A phenylalanine is the only aromatic residue in the mostly helical, largely polar binding site on this target, a DinB family protein from Bacillaceae. The binder is a nanobody, and both chains are numbered sequentially, not by an antibody convention. All structures and binding outcomes here are predictions, with no experimental measurements behind them.

Target sequence: MKTLDLLLESSKQLISEVKKLNDEEINEKPAPDKWSIAQVCHHLYLSEDLFTKSIVNGLNGKEYESVSHKPIHLASDRSQKFESPEIAKPSEDPLNVEIILKFLSQSRENLLNVLRTINDRSILSKRAANHPAFGELSLEQWIELLYLHEQRHIEQIKDIKLSKSY

Starting nanobody: QVQLQESGGGLVQAGGSLRLSCAASGRTDDIPNMGWFRQAPGTEREFVAAIVLRIDVPYYADSVKGRFTISIDKAKNTVYLQMNSLKPEDTAVYYCAADELDDDGEIEDYWGQGTQVTVSS

Backbone model:
């Protein structure tokens, strides 16, 4: 499954951006109203657990004959509006880099454990869960959306790191 | 260094019910998932049910949906599998399983000794 391979590669990329930083570096905000790297990571693992919950809800739900394909890669501004619900808002308290890396690994493993239980991969296109911005979104697209969300935040982390270098 | 102890297996007639328990002990602080697998003679071990502990989300194999319910008592670090409407094909050794992230972020799998469930026709 190509999307699963992309998620695994994306996880390695995210970890590599963060693992060599110390606690002071990850908690430094680039501006008073901007997230630190630690806050971006906190948002990421909170969000992934919400994606996992939605995917499980869809797996337990009804099958459709078809689920309409949504333009998730073209609607990034709508996705950004969704990214900061109160339950995915990061803490304002400083975070330890070891704890961040542990929780990022844990949220990814939670999702992967669910996905490994799926014997018939065709159900990913036939089951869906409601997304606030897209309506009924197939589970296949839920997984794609998670990848896109993670990639956007990896670029945000890279931008923060570059701003400190120069 | 998690230890898992299953109980509740036995012999039951088709259509009956059993409740399995799995108590976790040792260093249980970092267990993200607990669940149940089963193995009948001459087959590979197969997934039955599990729960994502951090978000309290159960999930099931299609073969048991609607008949089996997984739950947790977090105070006792104990996971339960309520098995209703049992069929002869549910006959297997049921294993409790957990995974854990160690201090290095690697996944460690822990398994119980197994408990026999036998469903007679």

In the starting model, CDR1 meets target Lys102, Gln106 and Asn113. CDR2 spans two helical stretches of the target, Asp49 to Val56 and Gln106 to Thr117, while CDR3 lies along target Ser105 to Asn113. Each candidate carries one mutation in the nanobody and is compared with the parent, the best design so far.

## Candidate 1: Arg54Ser

Arg54Ser leaves predicted binding about the same. The arginine forms a salt bridge with target Asp49 and a hydrogen bond to Gln106. Serine instead hydrogen-bonds to target Asn110, and binder Asp62 gains a salt bridge with target Arg127. These gains may offset the losses, and the parent is kept.

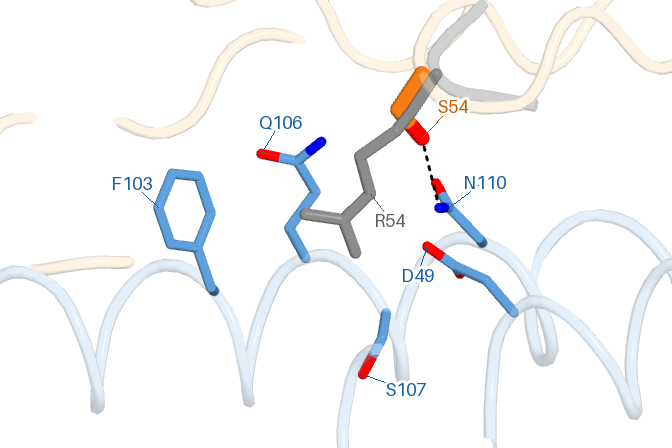
Arg54Ser, with the old side chain in gray, the new one in orange and target residues, including Asp49, Gln106 and Asn110, in blue. The close-ups each come from a single predicted structure, whose polar contacts are dashed; the discussion ignores those that don't recur across predictions.

## Candidate 2: Pro58Ile

Pro58Ile underperforms in silico and is dropped. The proline only grazes target Val56, yet with isoleucine the complex cannot be modelled reliably. So slight a contact does not explain the result.

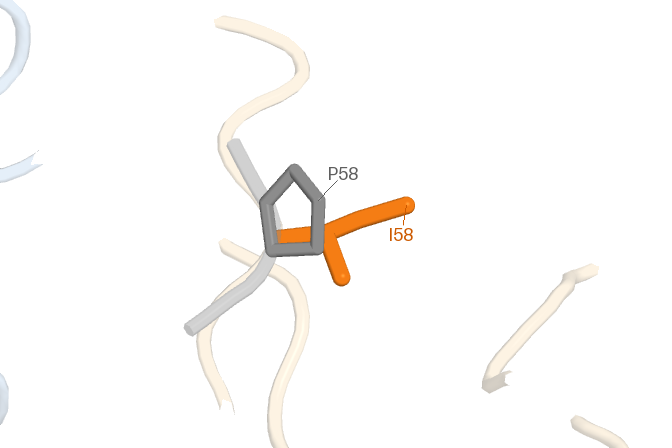
Pro58Ile, with no target residue near enough to be drawn.

## Candidate 3: Val57Glu

Val57Glu is predicted to weaken binding, so the parent stands. Valine rests against target Lys53 and Val56, whereas the mutant has no dependable placement. Although glutamate could in principle pair with the lysine, its charge may be poorly accommodated beside the nonpolar target valine.

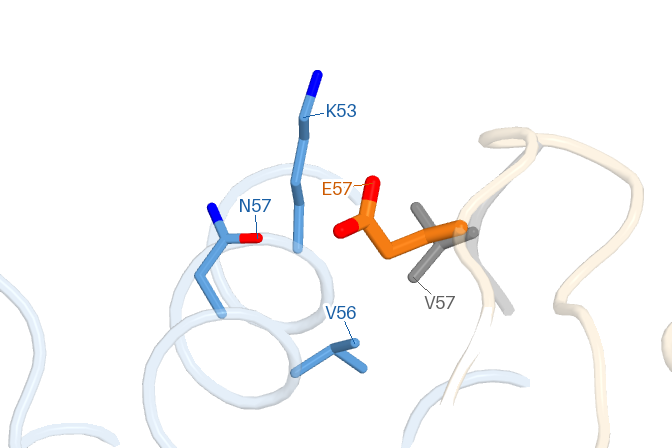
Val57Glu beside target Lys53, Val56 and Asn57.

## Candidate 4: Arg54Trp

Arg54Trp comes out behind in the prediction and is discarded. It removes the arginine that bonds with target Asp49 and Gln106, and no clear binding arrangement emerges. Since serine is tolerated here, the bulky indole ring is a likelier cause than the lost charge.

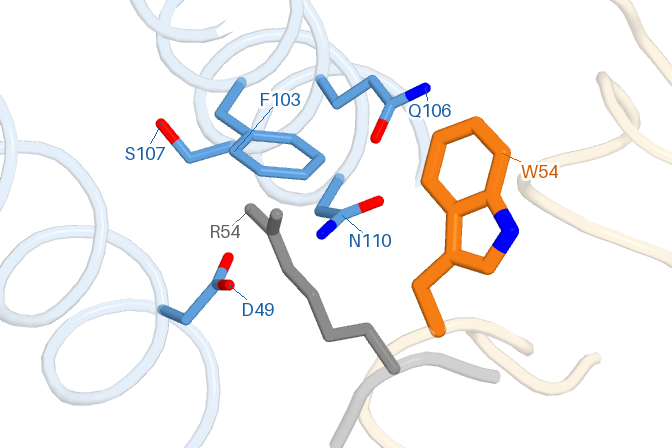
Arg54Trp among target Asp49, Phe103, Gln106 and Asn110.

## Candidate 5: Tyr59Gln

Tyr59Gln is computed to be unfavorable, and tyrosine stays. Its ring lies across target Asn113, Val114 and Thr117. The mutant's position on the target is uncertain, but a flexible, polar glutamine probably cannot replace that broad packing surface.

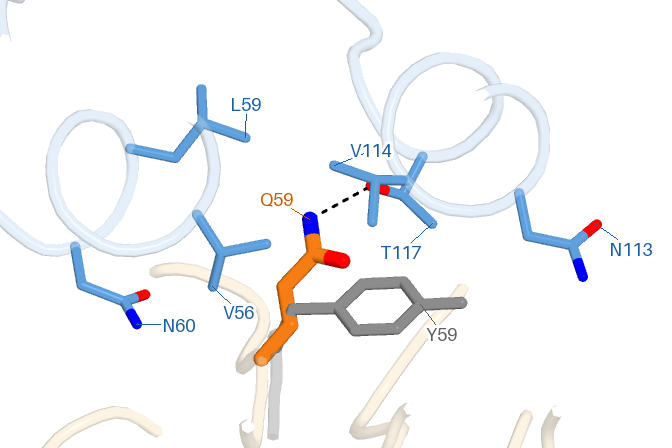
Tyr59Gln with target residues including Val56, Asn113, Val114 and Thr117.

## Candidate 6: Asp30Tyr

With Asp30Tyr, the nanobody underperforms its parent in silico. The CDR1 aspartate both packs against target Lys102 and forms a salt bridge with it. Neutral tyrosine cannot keep this charge pair, which may be why no reliable complex is obtained. The mutation is set aside.

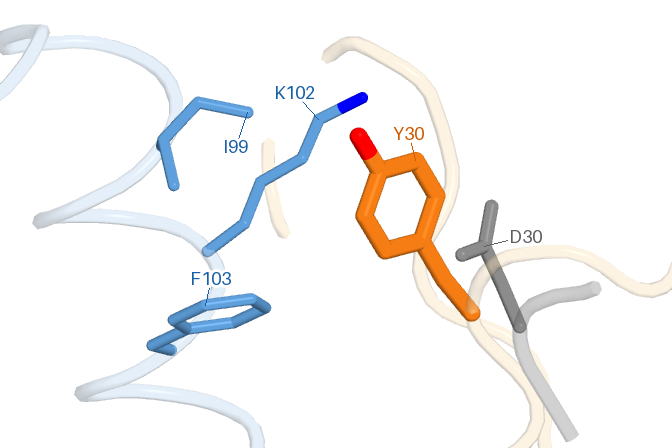
Asp30Tyr near target Ile99, Lys102 and Phe103.

## Candidate 7: Val52Leu

Val52Leu comes out far ahead in the prediction and is carried forward. Both side chains pack against target Asn110, and elsewhere binder Asp62 gains a salt bridge with target Arg127. That bridge also appears with Arg54Ser, without net benefit, so it may not be the whole explanation. Leucine, longer by one carbon, plausibly fills the space beside the target helix better.

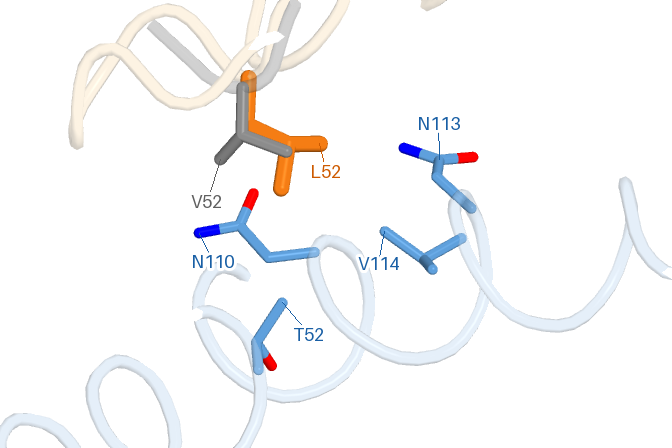
Val52Leu facing target Thr52, Asn110, Asn113 and Val114.

## Candidate 8: Tyr59Thr

Tyr59Thr is predicted to weaken binding greatly and is rejected. In the new parent, tyrosine covers target Val56 as well as Asn113, Val114 and Thr117, linking the two helical stretches. Threonine is presumably too short to do this, and the mutant cannot be placed with confidence.

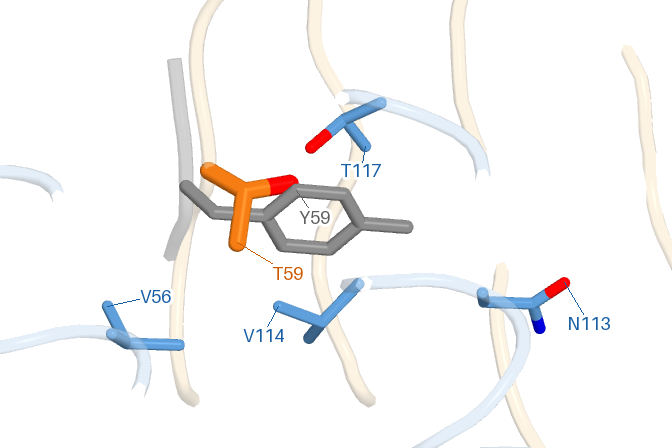
Tyr59Thr opposite target Val56, Asn113, Val114 and Thr117.

## Candidate 9: Gly105Leu

Gly105Leu outperforms the parent in silico. The CDR3 glycine makes no consistent contact with the target, whereas leucine reaches target Leu101 and Lys102. Another leucine and the hydrocarbon stem of a lysine are natural partners for an aliphatic side chain, so added nonpolar packing is the likely benefit. The parent now carries Val52Leu/Gly105Leu.

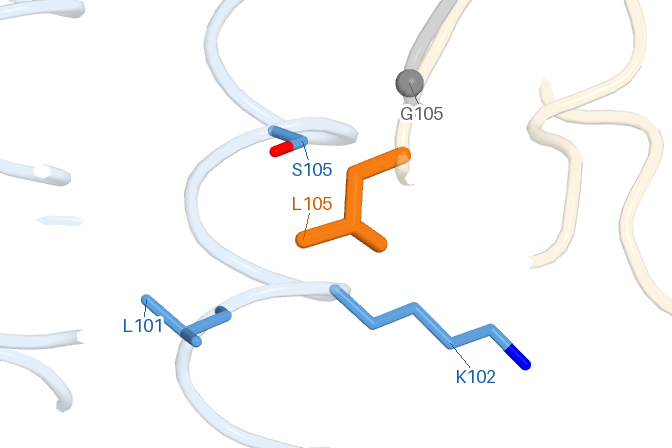
Gly105Leu alongside target Leu101, Lys102 and Ser105.

## Candidate 10: Val57Pro

Val57Pro is computed to be strongly unfavorable and is not kept. Valine's packing against target Lys53 and Val56 gives way to glancing contacts with Val56, Asn57 and Asn60. Binder Leu53 gains a backbone hydrogen bond to target Asn110, and binder Ile55 gains packing with target Thr52 and Asn110. However, binder Arg54 and Tyr59 lose their packing with target Gln106 and Asn113, respectively. Such scattered changes suggest that proline's constrained backbone alters how CDR2 sits.

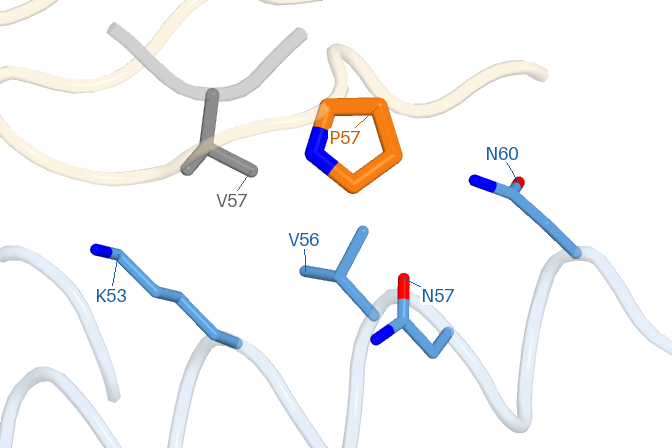
Val57Pro with target Lys53, Val56, Asn57 and Asn60.

## Candidate 11: Pro58Val

Pro58Val comes out about level in the prediction, leaving the parent in place. Proline brushes target Val56, and valine brushes Val56 and Asn60. Elsewhere, binder Asn33 and Ile55 gain contacts with target Asn110, and Ile55 also meets target Thr52. Against this, binder Asn33 and Tyr59 stop packing with target Asn113, and binder Arg54 loses its salt bridge. The contacts do not show why valine is tolerated when isoleucine, in an earlier parent, is not.

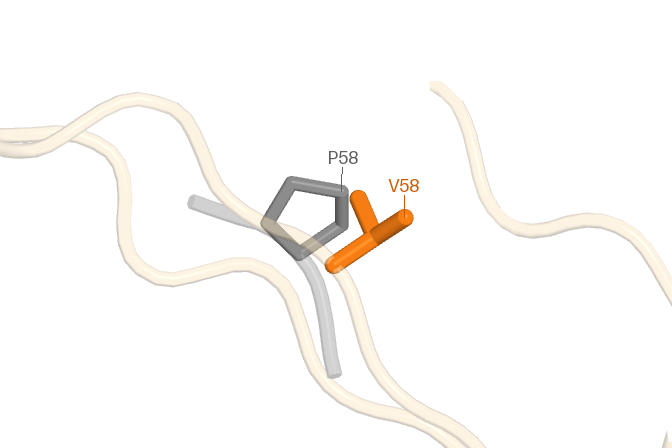
Pro58Val, with no target residue within drawing distance.

## Candidate 12: Val57Ala

Val57Ala makes little difference to computed binding, and valine is retained. Alanine gives up the packing against target Lys53 and Val56, keeping only a light touch on the lysine. New hydrogen bonds involving backbone atoms may compensate: binder Ile55, Pro58 and Lys65 bond to target Lys53, Asn60 and Gly61, respectively. The position seems to accept a smaller side chain more readily than a negative charge or a proline.

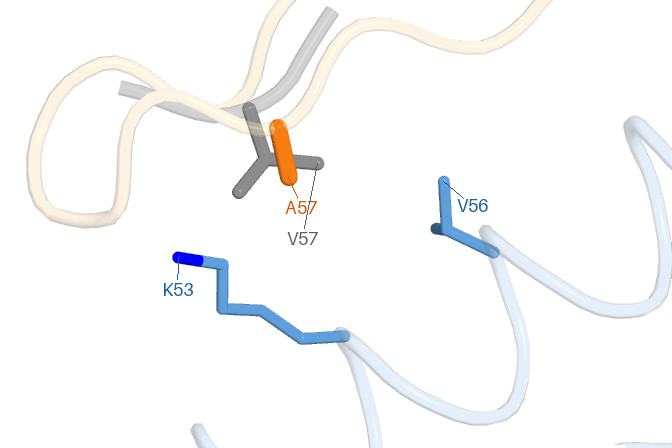
Val57Ala next to target Lys53 and Val56.

## Candidate 13: Ile55Pro

Ile55Pro underperforms by a wide margin in silico and is dropped. Isoleucine lies against target Asp49 and Lys53, while the mutant yields no trustworthy complex. Proline both shortens the side chain's reach and restricts the backbone, and either effect could be responsible.

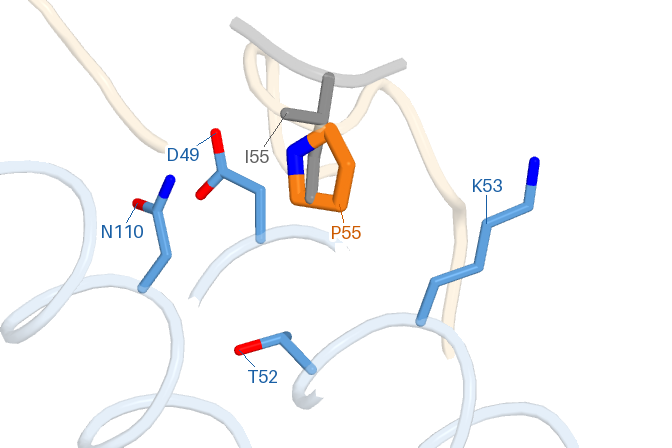
Ile55Pro near target Asp49, Thr52, Lys53 and Asn110.

## Candidate 14: Asp30Tyr

Asp30Tyr, this time in the Val52Leu/Gly105Leu parent, is predicted to weaken binding. Here the tyrosine can be placed, but it only skims target Ile99, Phe103 and Gln106, and the packing and salt bridge with Lys102 are gone. The same outcome in two parents supports a role for the charge pair, and aspartate stays.

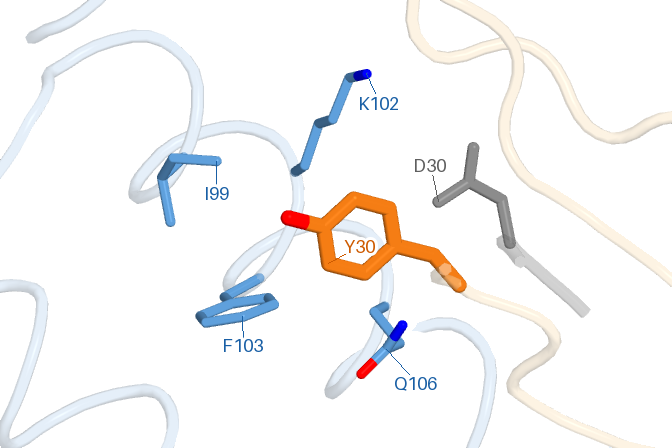
Asp30Tyr among target Ile99, Lys102, Phe103 and Gln106.

## Candidate 15: Leu52Gln

With Leu52Gln, the design falls far behind in the prediction. Glutamine still packs against target Asn110 and even adds a hydrogen bond to its backbone. Yet binder Asn33 and Arg54 lose their packing with target Asn113 and Gln106, respectively, and binder Asp62 loses its salt bridge with target Arg127. The new hydrogen bond probably does not repay these losses and the cost of taking an amide out of water. Leucine is kept.

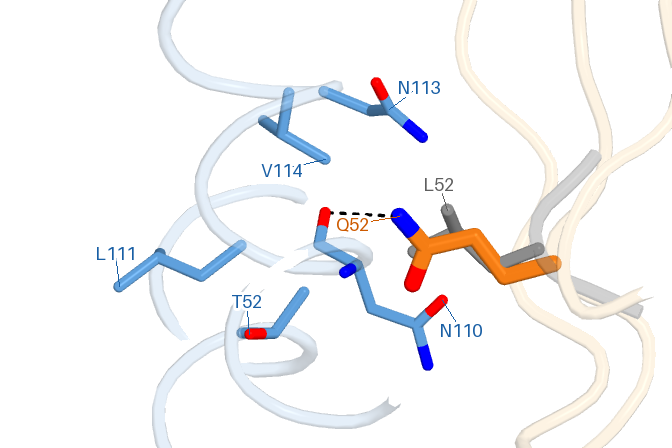
Leu52Gln with target residues including Thr52, Asn110, Asn113 and Val114.

## Candidate 16: Tyr59Met

Tyr59Met is computed to be highly unfavorable, so the parent is unchanged. Methionine keeps contact with target Asn113, Val114 and Thr117 but not Val56. Binder Arg54 and Ile55 gain packing with target Phe103 and Thr52, while binder Asn33, Asp62 and Lys65 lose interactions with target Asn113, Arg127 and Leu59, respectively. Together with the glutamine and threonine results, this suggests that the position needs tyrosine's broad, rigid shape and that hydrophobicity alone is insufficient.

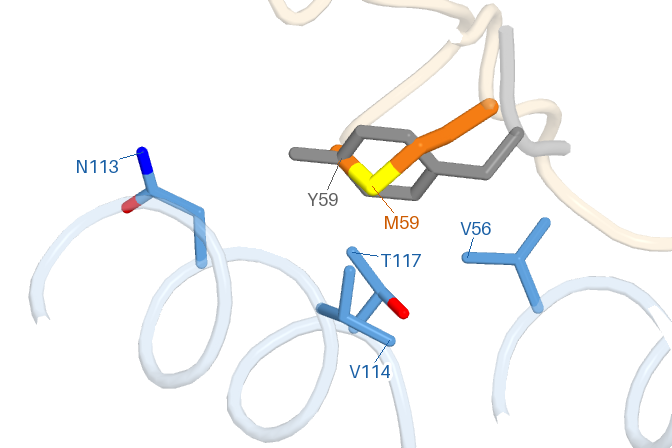
Tyr59Met facing target Val56, Asn113, Val114 and Thr117.

## Candidate 17: Pro32Val

Pro32Val is predicted to strengthen binding and is adopted. In the parent, this CDR1 proline makes only marginal contact with target Asn110. Valine packs against target Glu109, and binder Arg54 gains packing with target Phe103. Removing the proline ring may let the loop settle more closely on the helix.

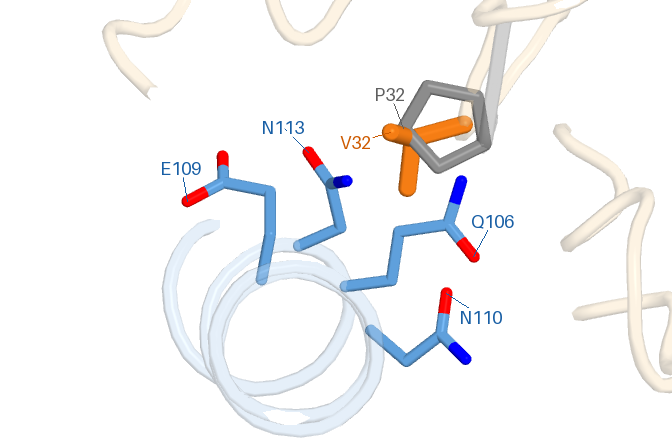
Pro32Val beside target Gln106, Glu109, Asn110 and Asn113.

## The resulting nanobody

The best design is Pro32Val/Val52Leu/Gly105Leu. It far outperforms the starting nanobody in silico, and its interface is modelled with confidence.

Final sequence: QVQLQESGGGLVQAGGSLRLSCAASGRTDDIVNMGWFRQAPGTEREFVAAILLRIDVPYYADSVKGRFTISIDKAKNTVYLQMNSLKPEDTAVYYCAADELDDDLEIEDYWGQGTQVTVSS

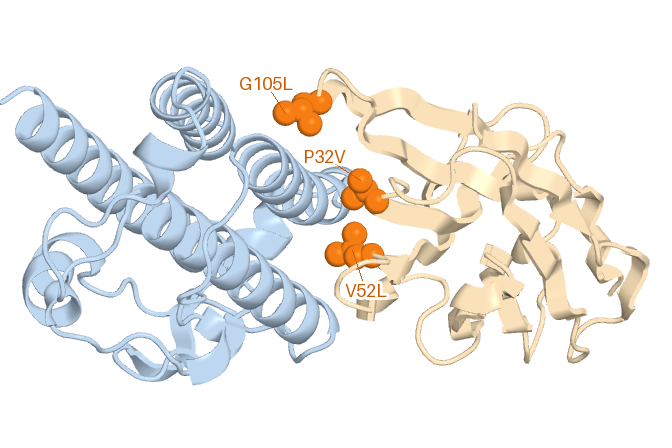
The whole final complex, with the target in pale blue, the binder in pale orange and the Pro32Val/Val52Leu/Gly105Leu side chains as orange spheres.

## What this target wants from a binder

Although the site is largely polar, the predictions favor well-fitted nonpolar packing along its helices. In CDR2, they favor leucine at position 52 against target Asn110, isoleucine at 55 against target Asp49 and Lys53, and tyrosine at 59 across target Val56, Asn113, Val114 and Thr117. A small nonpolar residue, valine or alanine, suits binder position 57. In the other loops, they favor valine at 32 against target Glu109, leucine at 105 against target Leu101 and Lys102, and aspartate at 30 to pair with that lysine.

Binder position 54 accepts arginine or serine, but the predictions disfavor tryptophan there. They also argue against proline at 55 or 57, glutamate at 57, isoleucine at 58, tyrosine at 30, and any of the tested nonaromatic residues at 59. At position 52, they favor keeping leucine over a polar glutamine, even though glutamine offers an extra hydrogen bond.